The target is a type II toxin-antitoxin system HigB family toxin from an Acidobacteriota bacterium.

Target sequence: MYTISRRKLREFWEKKENTGSTAVLDAWYKAMDGGEWRNISDLRETFPHADLVGRCTVFNVGGNKFRIIAYINFRTQRCYILHVLTHKENDREAWKKDCGC

Starting binder, an antibody Fv with each chain numbered sequentially from its first residue: VH: EVQLVESGGGLVQPGGSLRLSCVASGLTSDNSVMSWVRQAPGKGLEWVSAIRGDTGTTYYSDSVKGRFTISRDSSMNTLYLQMDSLRVEDTAVYFCARLDDEYLYYYYYPNYIFEYWGQGTLVTVSS VL: QSVVTQPPSVSAAPGQKVTISCSGGSFNLIPYEVSWYQQLPGTAPKLLIYDDDQRPSGIPDRFSGSKSGTSATLDITGLQTGDEADYYCGTTVGSDFTYVFGGGTKLTVL

A model of the two together, with the target as the first chain:
């Protein structure tokens, strides 16, 4: 699925406070970019804990340390990375505005 | 080939009621988003209401919420709009619009792509 | 109020290019698919572009769409007199999953 973009992940893991995130986020990116899924049930075979929140798909990465908030269009096979968050940043739920929540 | 044909428009007094119908032919899927879109004379497009073909979940613009009721009869491929408490500002051409979406049941929300359109039916609300 | 806005009119000569904007204002449009519709005088609207940049069958490639941040655009190249019409963008908005059109743009081919 065309995943837009790896830059957003790199900007997150290049921050000093987030250096432990590189391997798990890059692994997520490679899996997401390299696969194709017809629907959310199909996606959950690869990402069992992917959750729908409004228009967004939420991924837990690194044993629940990090969250990726994405928008997925299955018709065009595109994944847009909207936010990359720590658990603390996710608890503020400010990202939900982009998901129609 | 998909065709949508609206009917039931006409002249009505303010506070009156009308029921619009849209009959679809040539459809290939029950997974559809069916919508009403209106256009007041000389004005732009306004989305009015939609219904999901899979769940029957309904959606309304704020301008019609509480006055209009969208419904369907899947055995007849027919979409309805019951319009009550009509106002002069409801005067418009009412279009039926539709998307067949094989992914519809995977989404919380309908995907609004108006792939097919009818030619519209005129509703005039005048005293 | 529509959350997307369009210029009320644009014009160009035959053979030229026009760009019609659809601005989200305070909305990030990235998570919202934008569609474009053409309405020829006295006719029903016709789908030109869906999912930001996808053309349905029968739409020539001189029509193209794009989306960036809070704005979407429709590009029409090789303008023809038959392209003279109203053009609407539209997208899903709000917590109610309701739909909005832009105000429409009248294209005049001079």
């Amino acid at each position: 699925m065309y995943t837009i973009s790896r830059r957003k992940l790199r900007e997150f893991w290049e921050k000093k406070e987030n250096t432990g995130s590189t391997a798990v986020l890059d692994a997520w990116y490679k899996a997401m970019d390299g696969g194709e899924w017809r629907n959310i049930s199909d996606l959950r075979e690869t990402f069992p804990h992917a959750d729908l929140v409004g228009r967004c798909t939420v991924f837990n990465v690194g044993g629940n340390k990090f969250r990726i908030i994405a928008y997925i269009n299955f018709r065009t096979q595109r994944c847009y990375i909207l936010h990359v968050l720590t658990h603390k940043e996710n608890d503020r739920e400010a990202w939900k505005k982009d998901c129609g929540c | 080939e998909v065709q949508l044909v609206e009917s039931g428009g006409g002249l009505v007094q303010p506070g009156g009621s009308l029921r619009l119908s849209c009959v679809a032919s040539g459809l290939t899927s029950d997974n559809s988003v069916m919508s009403w879109v209106r256009q007041a004379p000389g004005k732009g497009l306004e989305w009015v209401s939609a219904i999901r073909g899979d769940t029957g979940t309904t959606y309304y613009s704020d301008s019609v919420k509480g006055r209009f009721t969208i419904s369907r009869d899947s055995s007849m491929n027919t979409l309805y709009l019951q319009m009550d408490s009509l106002r002069v500002e409801d005067t418009a051409v009412y279009f039926c619009a539709r998307l067949d979406d094989e992914y519809l049941y995977y989404y919380y929300y309908p995907n609004y792509i108006f792939e097919y359109w009818g030619q519209g039916t005129l509703v005039t609300v005048s005293s | 109020q529509s959350v997307v806005t369009q210029p009320p009119s644009v014009s160009a000569a035959p053979g030229q290019k026009v760009t019609i904007s659809c601005s989200g204002g305070s909305f990030n449009l990235i998570p919202y698919e934008v569609s474009w519709y053409q309405q020829l005088p006295g006719t029903a609207p016709k789908l030109l572009i869906y999912d930001d940049d996808q053309r349905p069958s029968g739409i020539p490639d001189r029509f193209s769409g794009s989306k960036s941040g809070t704005s979407a655009t429709l590009d029409i190249t090789g303008l023809q007199t038959g392209d003279e019409a109203d053009y609407y963008c539209g997208t899903t908005v709000g917590s109610d999953f309701t739909y909005v059109f832009g105000g429409g743009t009248k294209l005049t081919v001079l």

Nothing here was tested at the bench: the structures are computed, and every effect on binding is a model's prediction.

## Light p.Asp53Asn

Light Asp53, in CDR-L2, forms a salt bridge with the target's Arg78. The mutation to Asn keeps the size of the side chain but removes its negative charge. Does light p.Asp53Asn leave binding unchanged?

No, predicted binding goes down, so the starting design remains the reference. The model cannot place Asn53 reliably, so its new contacts can't be read. A likely reason is the lost charge: a neutral side chain cannot form a salt bridge with an arginine.

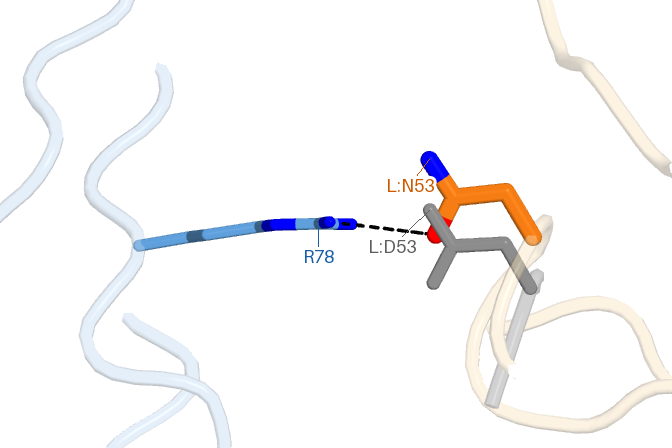
Close-up of light p.Asp53Asn beside the target's Arg78, with the old side chain in gray, the new one in orange and the target in blue. Only one of the repeated predictions is pictured each time, with dashes for its possible hydrogen bonds; a bond that most other predictions lack is treated as absent in the text.

## Light p.Asp51Ser with light p.Asp53Phe

Two CDR-L2 mutations come together here. Light Asp51 hydrogen-bonds to the target's Asn73, forms a salt bridge with its Arg75 and rests against its Thr76. Light Asp53 pairs with Arg78. My supervisor wants this one checked, so help me out: is the double mutant a better binder than the reference?

No, it is predicted to be a poorer binder, and the reference stays. Ser51 only grazes Asn73, Arg75 and Thr76, while Phe53 lies against Thr76 and Arg78. Light Tyr50 and Thr92 pick up contacts with Arg75 and Arg55, but light Glu33 loses its salt bridge with Arg55 and its contacts with Tyr71. Removing two negative charges near arginines probably hurts, though the pair doesn't show which mutation matters more.

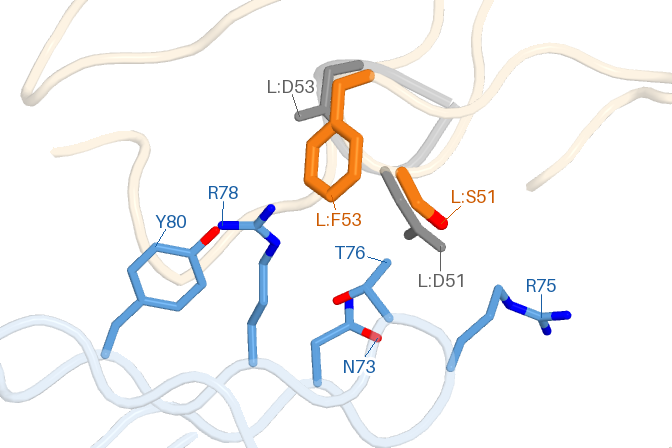
Close-up of light p.Asp51Ser and p.Asp53Phe with the target's Asn73, Arg75, Thr76, Arg78 and Tyr80.

## Light p.Asp51Glu

Light Asp51 again, now alone. It still holds Asn73 and Arg75 and touches Thr76 on the target. Glu carries the same charge on a side chain one carbon longer. I'm tempted to drop light p.Asp51Glu from the panel. Would that mean missing a better binder?

No, drop it; binding is predicted to decline sharply, and the reference is unchanged. Glu51 has no dependable placement in the model. Since the charge is kept, the extra length is the likely problem.

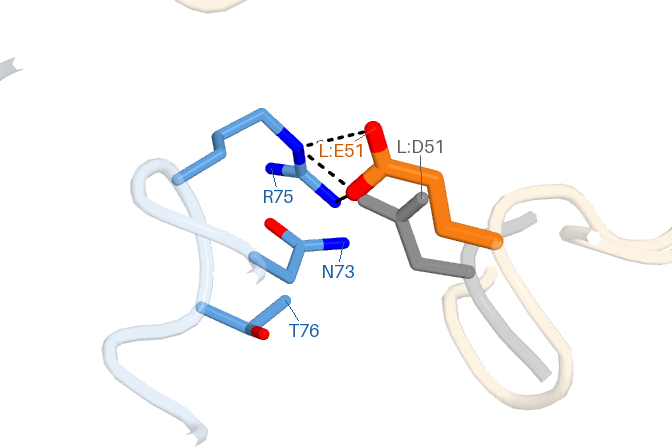
Close-up of light p.Asp51Glu with the target's Asn73, Arg75 and Thr76.

## Heavy p.Tyr103Thr

Heavy Tyr103, in CDR-H3, makes only slight contact with the target's Arg38. Thr is much smaller and has no aromatic ring. Estimate whether heavy p.Tyr103Thr improves, impairs or maintains binding.

It likely maintains it: the mutant is predicted to be about level with the reference, which is kept. Thr103 has no steady contact with the target. Elsewhere, heavy Tyr108 gains a contact with Leu52 while light Ile30 loses one with Leu82. With so little contact at position 103 to begin with, there is probably little to lose.

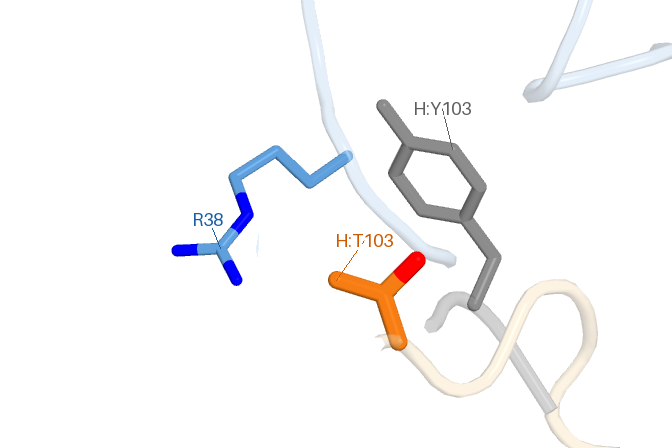
Close-up of heavy p.Tyr103Thr near the target's Arg38, with the old binder laid onto the new pose.

## Heavy p.Tyr106Phe with light p.Tyr32Ser

Heavy Tyr106, in CDR-H3, hydrogen-bonds to the target's Asn39 and sits against it. Light Tyr32, in CDR-L1, lies against Arg55, and its side chain hydrogen-bonds to the backbone of Gly100. Phe removes a hydroxyl from the first; Ser removes the whole ring from the second. Is this double mutant predicted to strengthen or weaken binding to the target?

It is predicted to weaken it, and the reference stays. Neither new side chain is placed with confidence. Losing the aromatic surface beside Arg55 may contribute, but the two mutations cannot be separated.

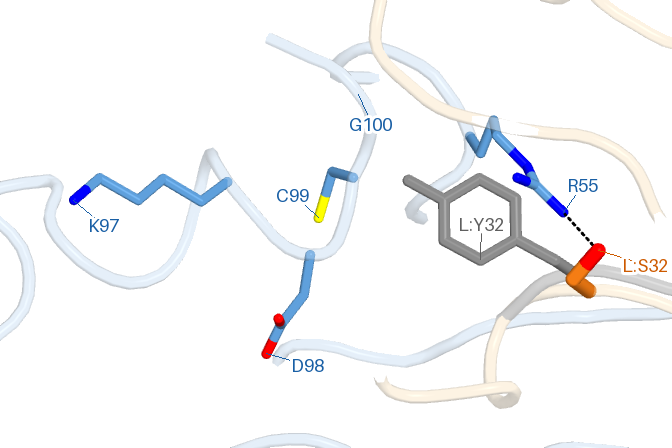
Close-up of light p.Tyr32Ser with the target's Arg55, Lys97, Asp98, Cys99 and Gly100.

## Heavy p.Tyr106His with light p.Asp51Ser

Heavy Tyr106 and its contacts with the target's Asn39 are changed again, this time to His. Light Asp51, which engages Asn73, Arg75 and Thr76, becomes Ser in the same mutant. Would this pair be considered an affinity-maturing change?

No, it is predicted to erode affinity by a wide margin, and the reference holds. The model offers no reliable position for either replacement. The lost negative charge facing Arg75 is a plausible cause, but the share due to His106 is unknown.

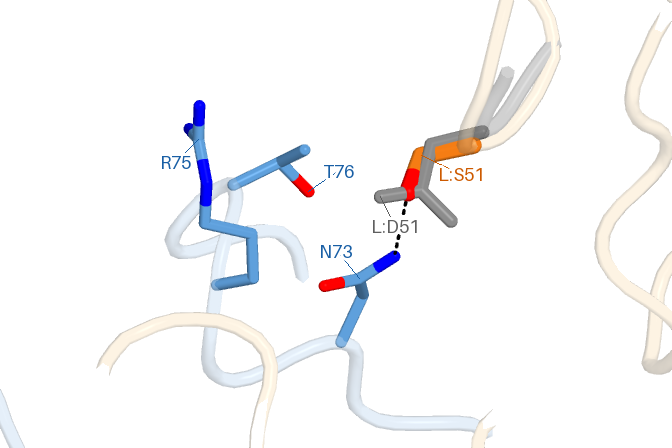
Close-up of light p.Asp51Ser with the target's Asn73, Arg75 and Thr76.

## Light p.Glu33Tyr

Light Glu33, in CDR-L1, forms a salt bridge with the target's Arg55, hydrogen-bonds to Tyr71 and Asn73, and rests against Tyr71. Tyr swaps the acid for a bulky, neutral ring. Does light p.Glu33Tyr leave binding unchanged?

No, predicted binding goes down steeply, and the reference stays. Tyr33 has no trustworthy placement. Losing the negative charge in an arginine-rich area is the likely reason, and the added bulk may compound it.

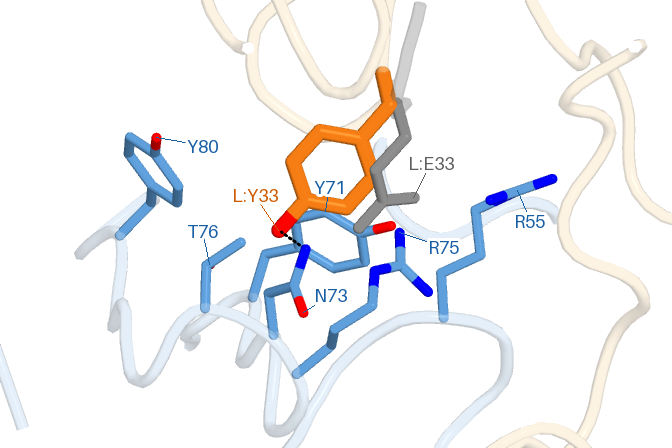
Close-up of light p.Glu33Tyr with the target's Arg55, Tyr71, Asn73, Arg75, Thr76 and Tyr80.

## Light p.Glu33Leu with light p.Asp51Leu

Both acids now become Leu. Glu33 serves the target's Arg55, Tyr71 and Asn73; Asp51 serves Asn73, Arg75 and Thr76. I've been asked to settle this one: is the double-leucine mutant a better binder than the reference?

No, it is predicted to be a much poorer binder, and the reference is kept. Neither Leu can be positioned confidently. Leucine offers neither charge nor hydrogen bonds to polar partners, which probably explains much of the drop, though not how it divides between the two sites.

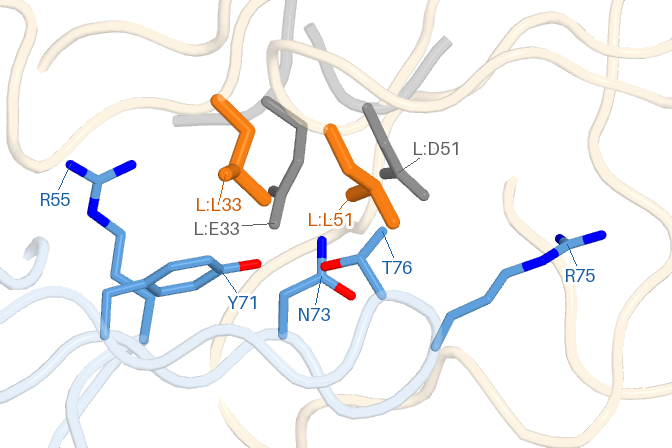
Close-up of light p.Glu33Leu and p.Asp51Leu with the target's Arg55, Tyr71, Asn73, Arg75 and Thr76.

## Heavy p.Tyr106Asn with heavy p.Asn111Gln

Two CDR-H3 positions change together. Heavy Tyr106 hydrogen-bonds to and sits against the target's Asn39; heavy Asn111 only brushes Arg75. Asn is smaller than Tyr, and Gln is one carbon longer than Asn. I'm tempted to leave this double mutant out. Would that mean missing a better binder?

Yes, keep it; it is predicted to bind better, and it becomes the new reference with both mutations. Asn106 skims Leu52, Gly54 and Arg55, while Gln111 hydrogen-bonds to Arg75. There are losses too: heavy Tyr109 and light Glu33 each give up a hydrogen bond, to Tyr71 and Asn73 respectively, and light Ile30 lets go of Leu82. The longer, polar Gln111 may help by reaching Arg75, but neither mutation can be credited alone.

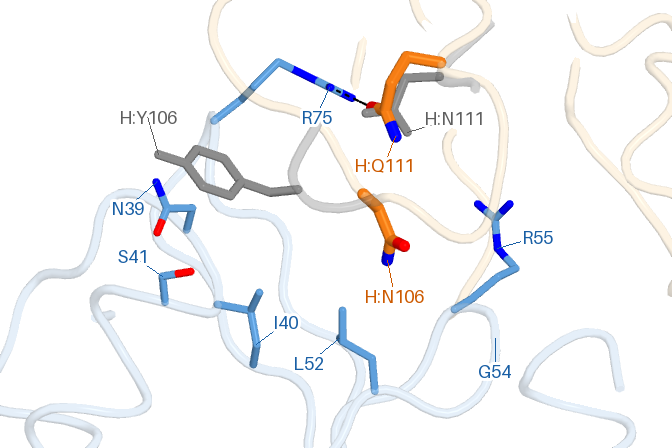
Close-up of heavy p.Tyr106Asn and p.Asn111Gln with the target's Asn39, Ile40, Ser41, Leu52, Gly54, Arg55 and Arg75.

## Light p.Ile30Trp

Light Ile30, in CDR-L1, rests against the target's Tyr80 in the new reference. Trp is also largely nonpolar but far larger. Estimate whether light p.Ile30Trp improves, impairs or maintains binding.

It likely impairs it, with a large predicted drop, so the reference doesn't move. Trp30 is not placed reliably. As both residues are largely nonpolar, excess size is the likelier fault.

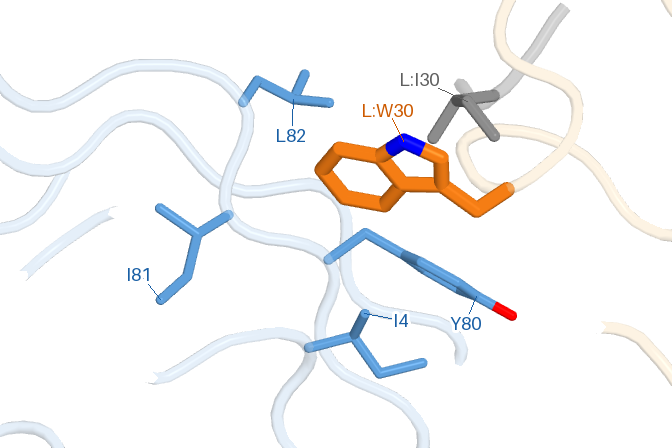
Close-up of light p.Ile30Trp with the target's Ile4, Tyr80, Ile81 and Leu82.

## Light p.Asp51Gln

Light Asp51 keeps its contacts with the target's Asn73, Arg75 and Thr76 in the current reference. Gln is longer and uncharged. Is light p.Asp51Gln predicted to strengthen or weaken binding to the target?

It is predicted to weaken it greatly, and the reference stands. The model has no confident position for Gln51. The mutation changes charge and length at once, and either could plausibly hurt beside Arg75.

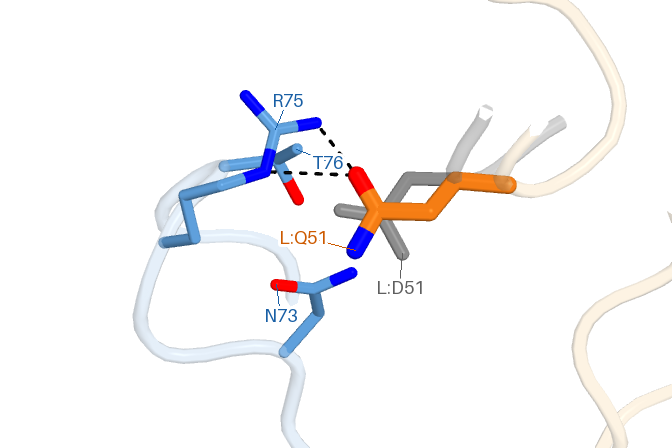
Close-up of light p.Asp51Gln with the target's Asn73, Arg75 and Thr76.

## Light p.Pro31Thr

Light Pro31, in CDR-L1, hydrogen-bonds to the target's Arg55 through its backbone, and its side chain lies against Tyr71 and Leu82. Thr is similar in size but more polar. Would light p.Pro31Thr be considered an affinity-maturing change?

No, it is predicted to erode affinity severely, and the reference remains. Thr31 cannot be placed with confidence, and the contacts alone don't explain so large a loss.

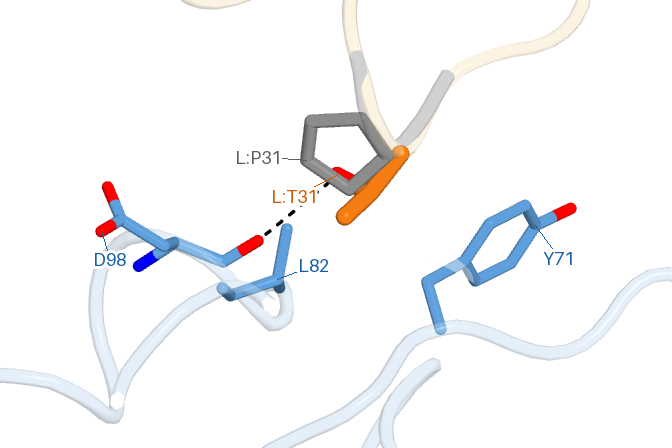
Close-up of light p.Pro31Thr with the target's Tyr71, Leu82 and Asp98.

## Light p.Asp51Asn

This mutation keeps the size of light Asp51 almost exactly and removes only the charge, at the residue that meets the target's Asn73, Arg75 and Thr76. Does light p.Asp51Asn leave binding unchanged?

No, predicted binding goes down heavily, and the reference is retained. Asn51 has no dependable pose. With size held constant, the missing negative charge opposite Arg75 is the likely reason.

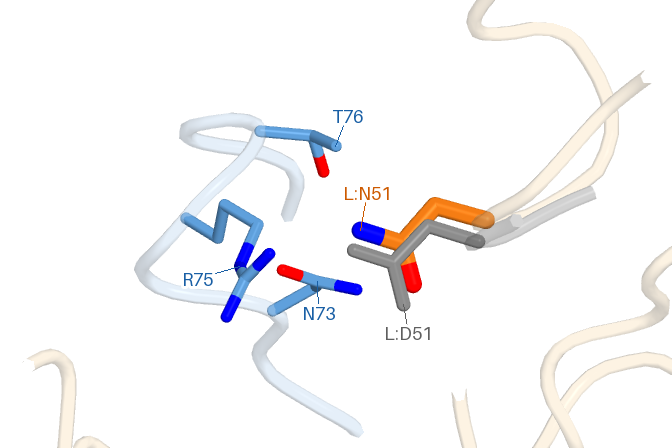
Close-up of light p.Asp51Asn with the target's Asn73, Arg75 and Thr76.

## Light p.Tyr32Trp

Light Tyr32 lies against the target's Arg55 in the reference. Trp keeps an aromatic side chain but enlarges it. Could you help me judge whether the light p.Tyr32Trp mutant is a better binder than the reference?

No, it is predicted to be a poorer binder, and the reference stays. Trp32 still covers Arg55 and adds contact with Gly100, while light Glu33 gains a hydrogen bond to Asn73. These contacts look favorable, so they don't explain the result; the larger ring may carry a cost they don't show.

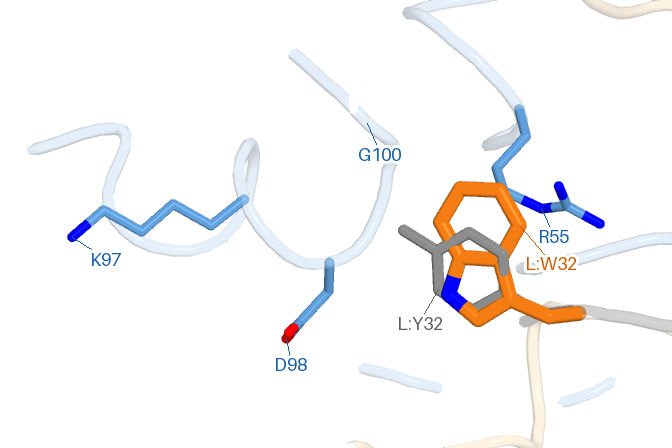
Close-up of light p.Tyr32Trp with the target's Arg55, Lys97, Asp98 and Gly100.

## Light p.Glu33Asp

In the reference, light Glu33 has a salt bridge with the target's Arg55 and both a hydrogen bond and close contact with Tyr71. Asp keeps the charge on a side chain one carbon shorter. I'm tempted to skip light p.Glu33Asp. Would that mean missing a better binder?

Yes, keep it; it is predicted to bind better, and it becomes the new reference on top of the two heavy-chain mutations. Asp33 gives up Arg55 but forms a salt bridge with Arg75, hydrogen-bonds to Tyr71 and Asn73, and still rests against Tyr71. Heavy Tyr103 and Ile113 also settle against Arg38 and Arg75. The shorter acid probably suits this spot because it keeps the charge while finding new partners.

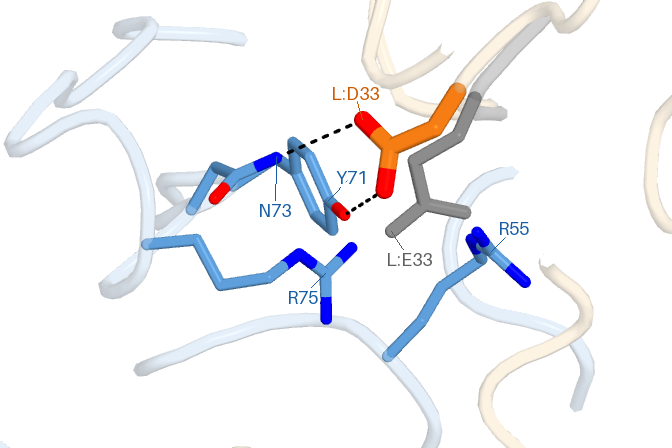
Close-up of light p.Glu33Asp with the target's Arg55, Tyr71, Asn73 and Arg75.

## Heavy p.Gln111Asn with light p.Pro31Val

Heavy Gln111, which now only skims the target's Arg75, returns to Asn. Light Pro31, with its backbone hydrogen bond to Arg55 and its contacts with Tyr71 and Leu82, becomes Val. Estimate whether this double mutant improves, impairs or maintains binding.

It likely impairs it, with a large predicted loss, so the reference is kept. Neither new residue has a reliable placement. Val is nonpolar, so added polarity cannot be the whole story at position 31 if Val contributes to this loss; the pairing leaves that open.

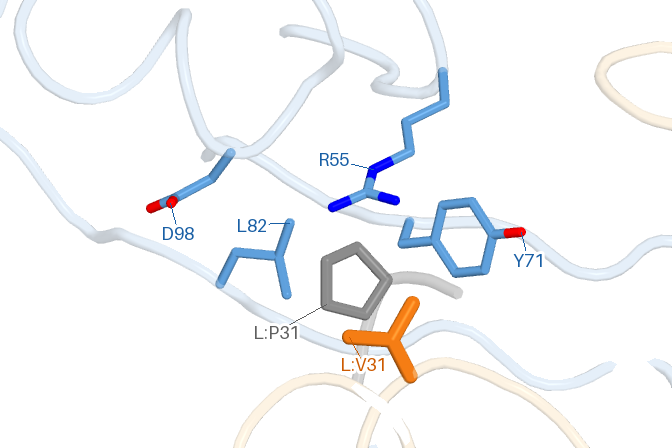
Close-up of light p.Pro31Val with the target's Arg55, Tyr71, Leu82 and Asp98.

## What this target wants from a binder

The best design overall carries heavy p.Tyr106Asn, heavy p.Asn111Gln and light p.Glu33Asp. It is predicted to bind far better than the starting design, with moderate confidence in its modelled interface.

Final binder: VH: EVQLVESGGGLVQPGGSLRLSCVASGLTSDNSVMSWVRQAPGKGLEWVSAIRGDTGTTYYSDSVKGRFTISRDSSMNTLYLQMDSLRVEDTAVYFCARLDDEYLYNYYYPQYIFEYWGQGTLVTVSS VL: QSVVTQPPSVSAAPGQKVTISCSGGSFNLIPYDVSWYQQLPGTAPKLLIYDDDQRPSGIPDRFSGSKSGTSATLDITGLQTGDEADYYCGTTVGSDFTYVFGGGTKLTVL

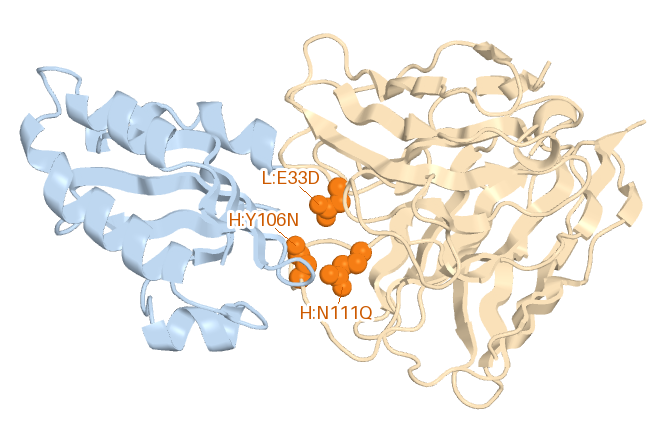
The whole final complex, target in pale blue and binder in pale orange, with the side chains that differ from the start shown as orange spheres.

The predictions favor negative charge facing the target's arginines, on side chains of the right length. At light position 51, keep Asp: Asn, Gln and Glu each fare far worse alone, so neither charge nor size seems enough by itself. Ser and Leu also fail there, though only alongside other mutations. At light position 33, a short acid looks best; Tyr does badly, as does Leu in a pair. At light position 53, keep Asp to face Arg78, since even the closely matched Asn is predicted to weaken binding.

The rest of CDR-L1 appears to need a close fit. Position 30 favors a modest nonpolar side chain such as Ile over bulky Trp. Position 31 favors Pro, clearly over Thr and less certainly over Val. Position 32 favors Tyr: Trp scores lower despite good contacts, and Ser was tried only in a pair.

In CDR-H3, Asn106 and Gln111 are favored together, but their separate effects are unknown. Position 103 tolerates Thr in the starting design; whether it still would, now that Tyr103 rests against Arg38, is untested. Tyr105, Tyr108 and Tyr109 lend aromatic surface against Phe74 and Arg75, Leu52, and Arg55 respectively, and are reasonable to keep, though no mutation probes them.

Above all, avoid neutralizing the light-chain acids, lengthening Asp51, or adding bulk at light positions 30 and 32.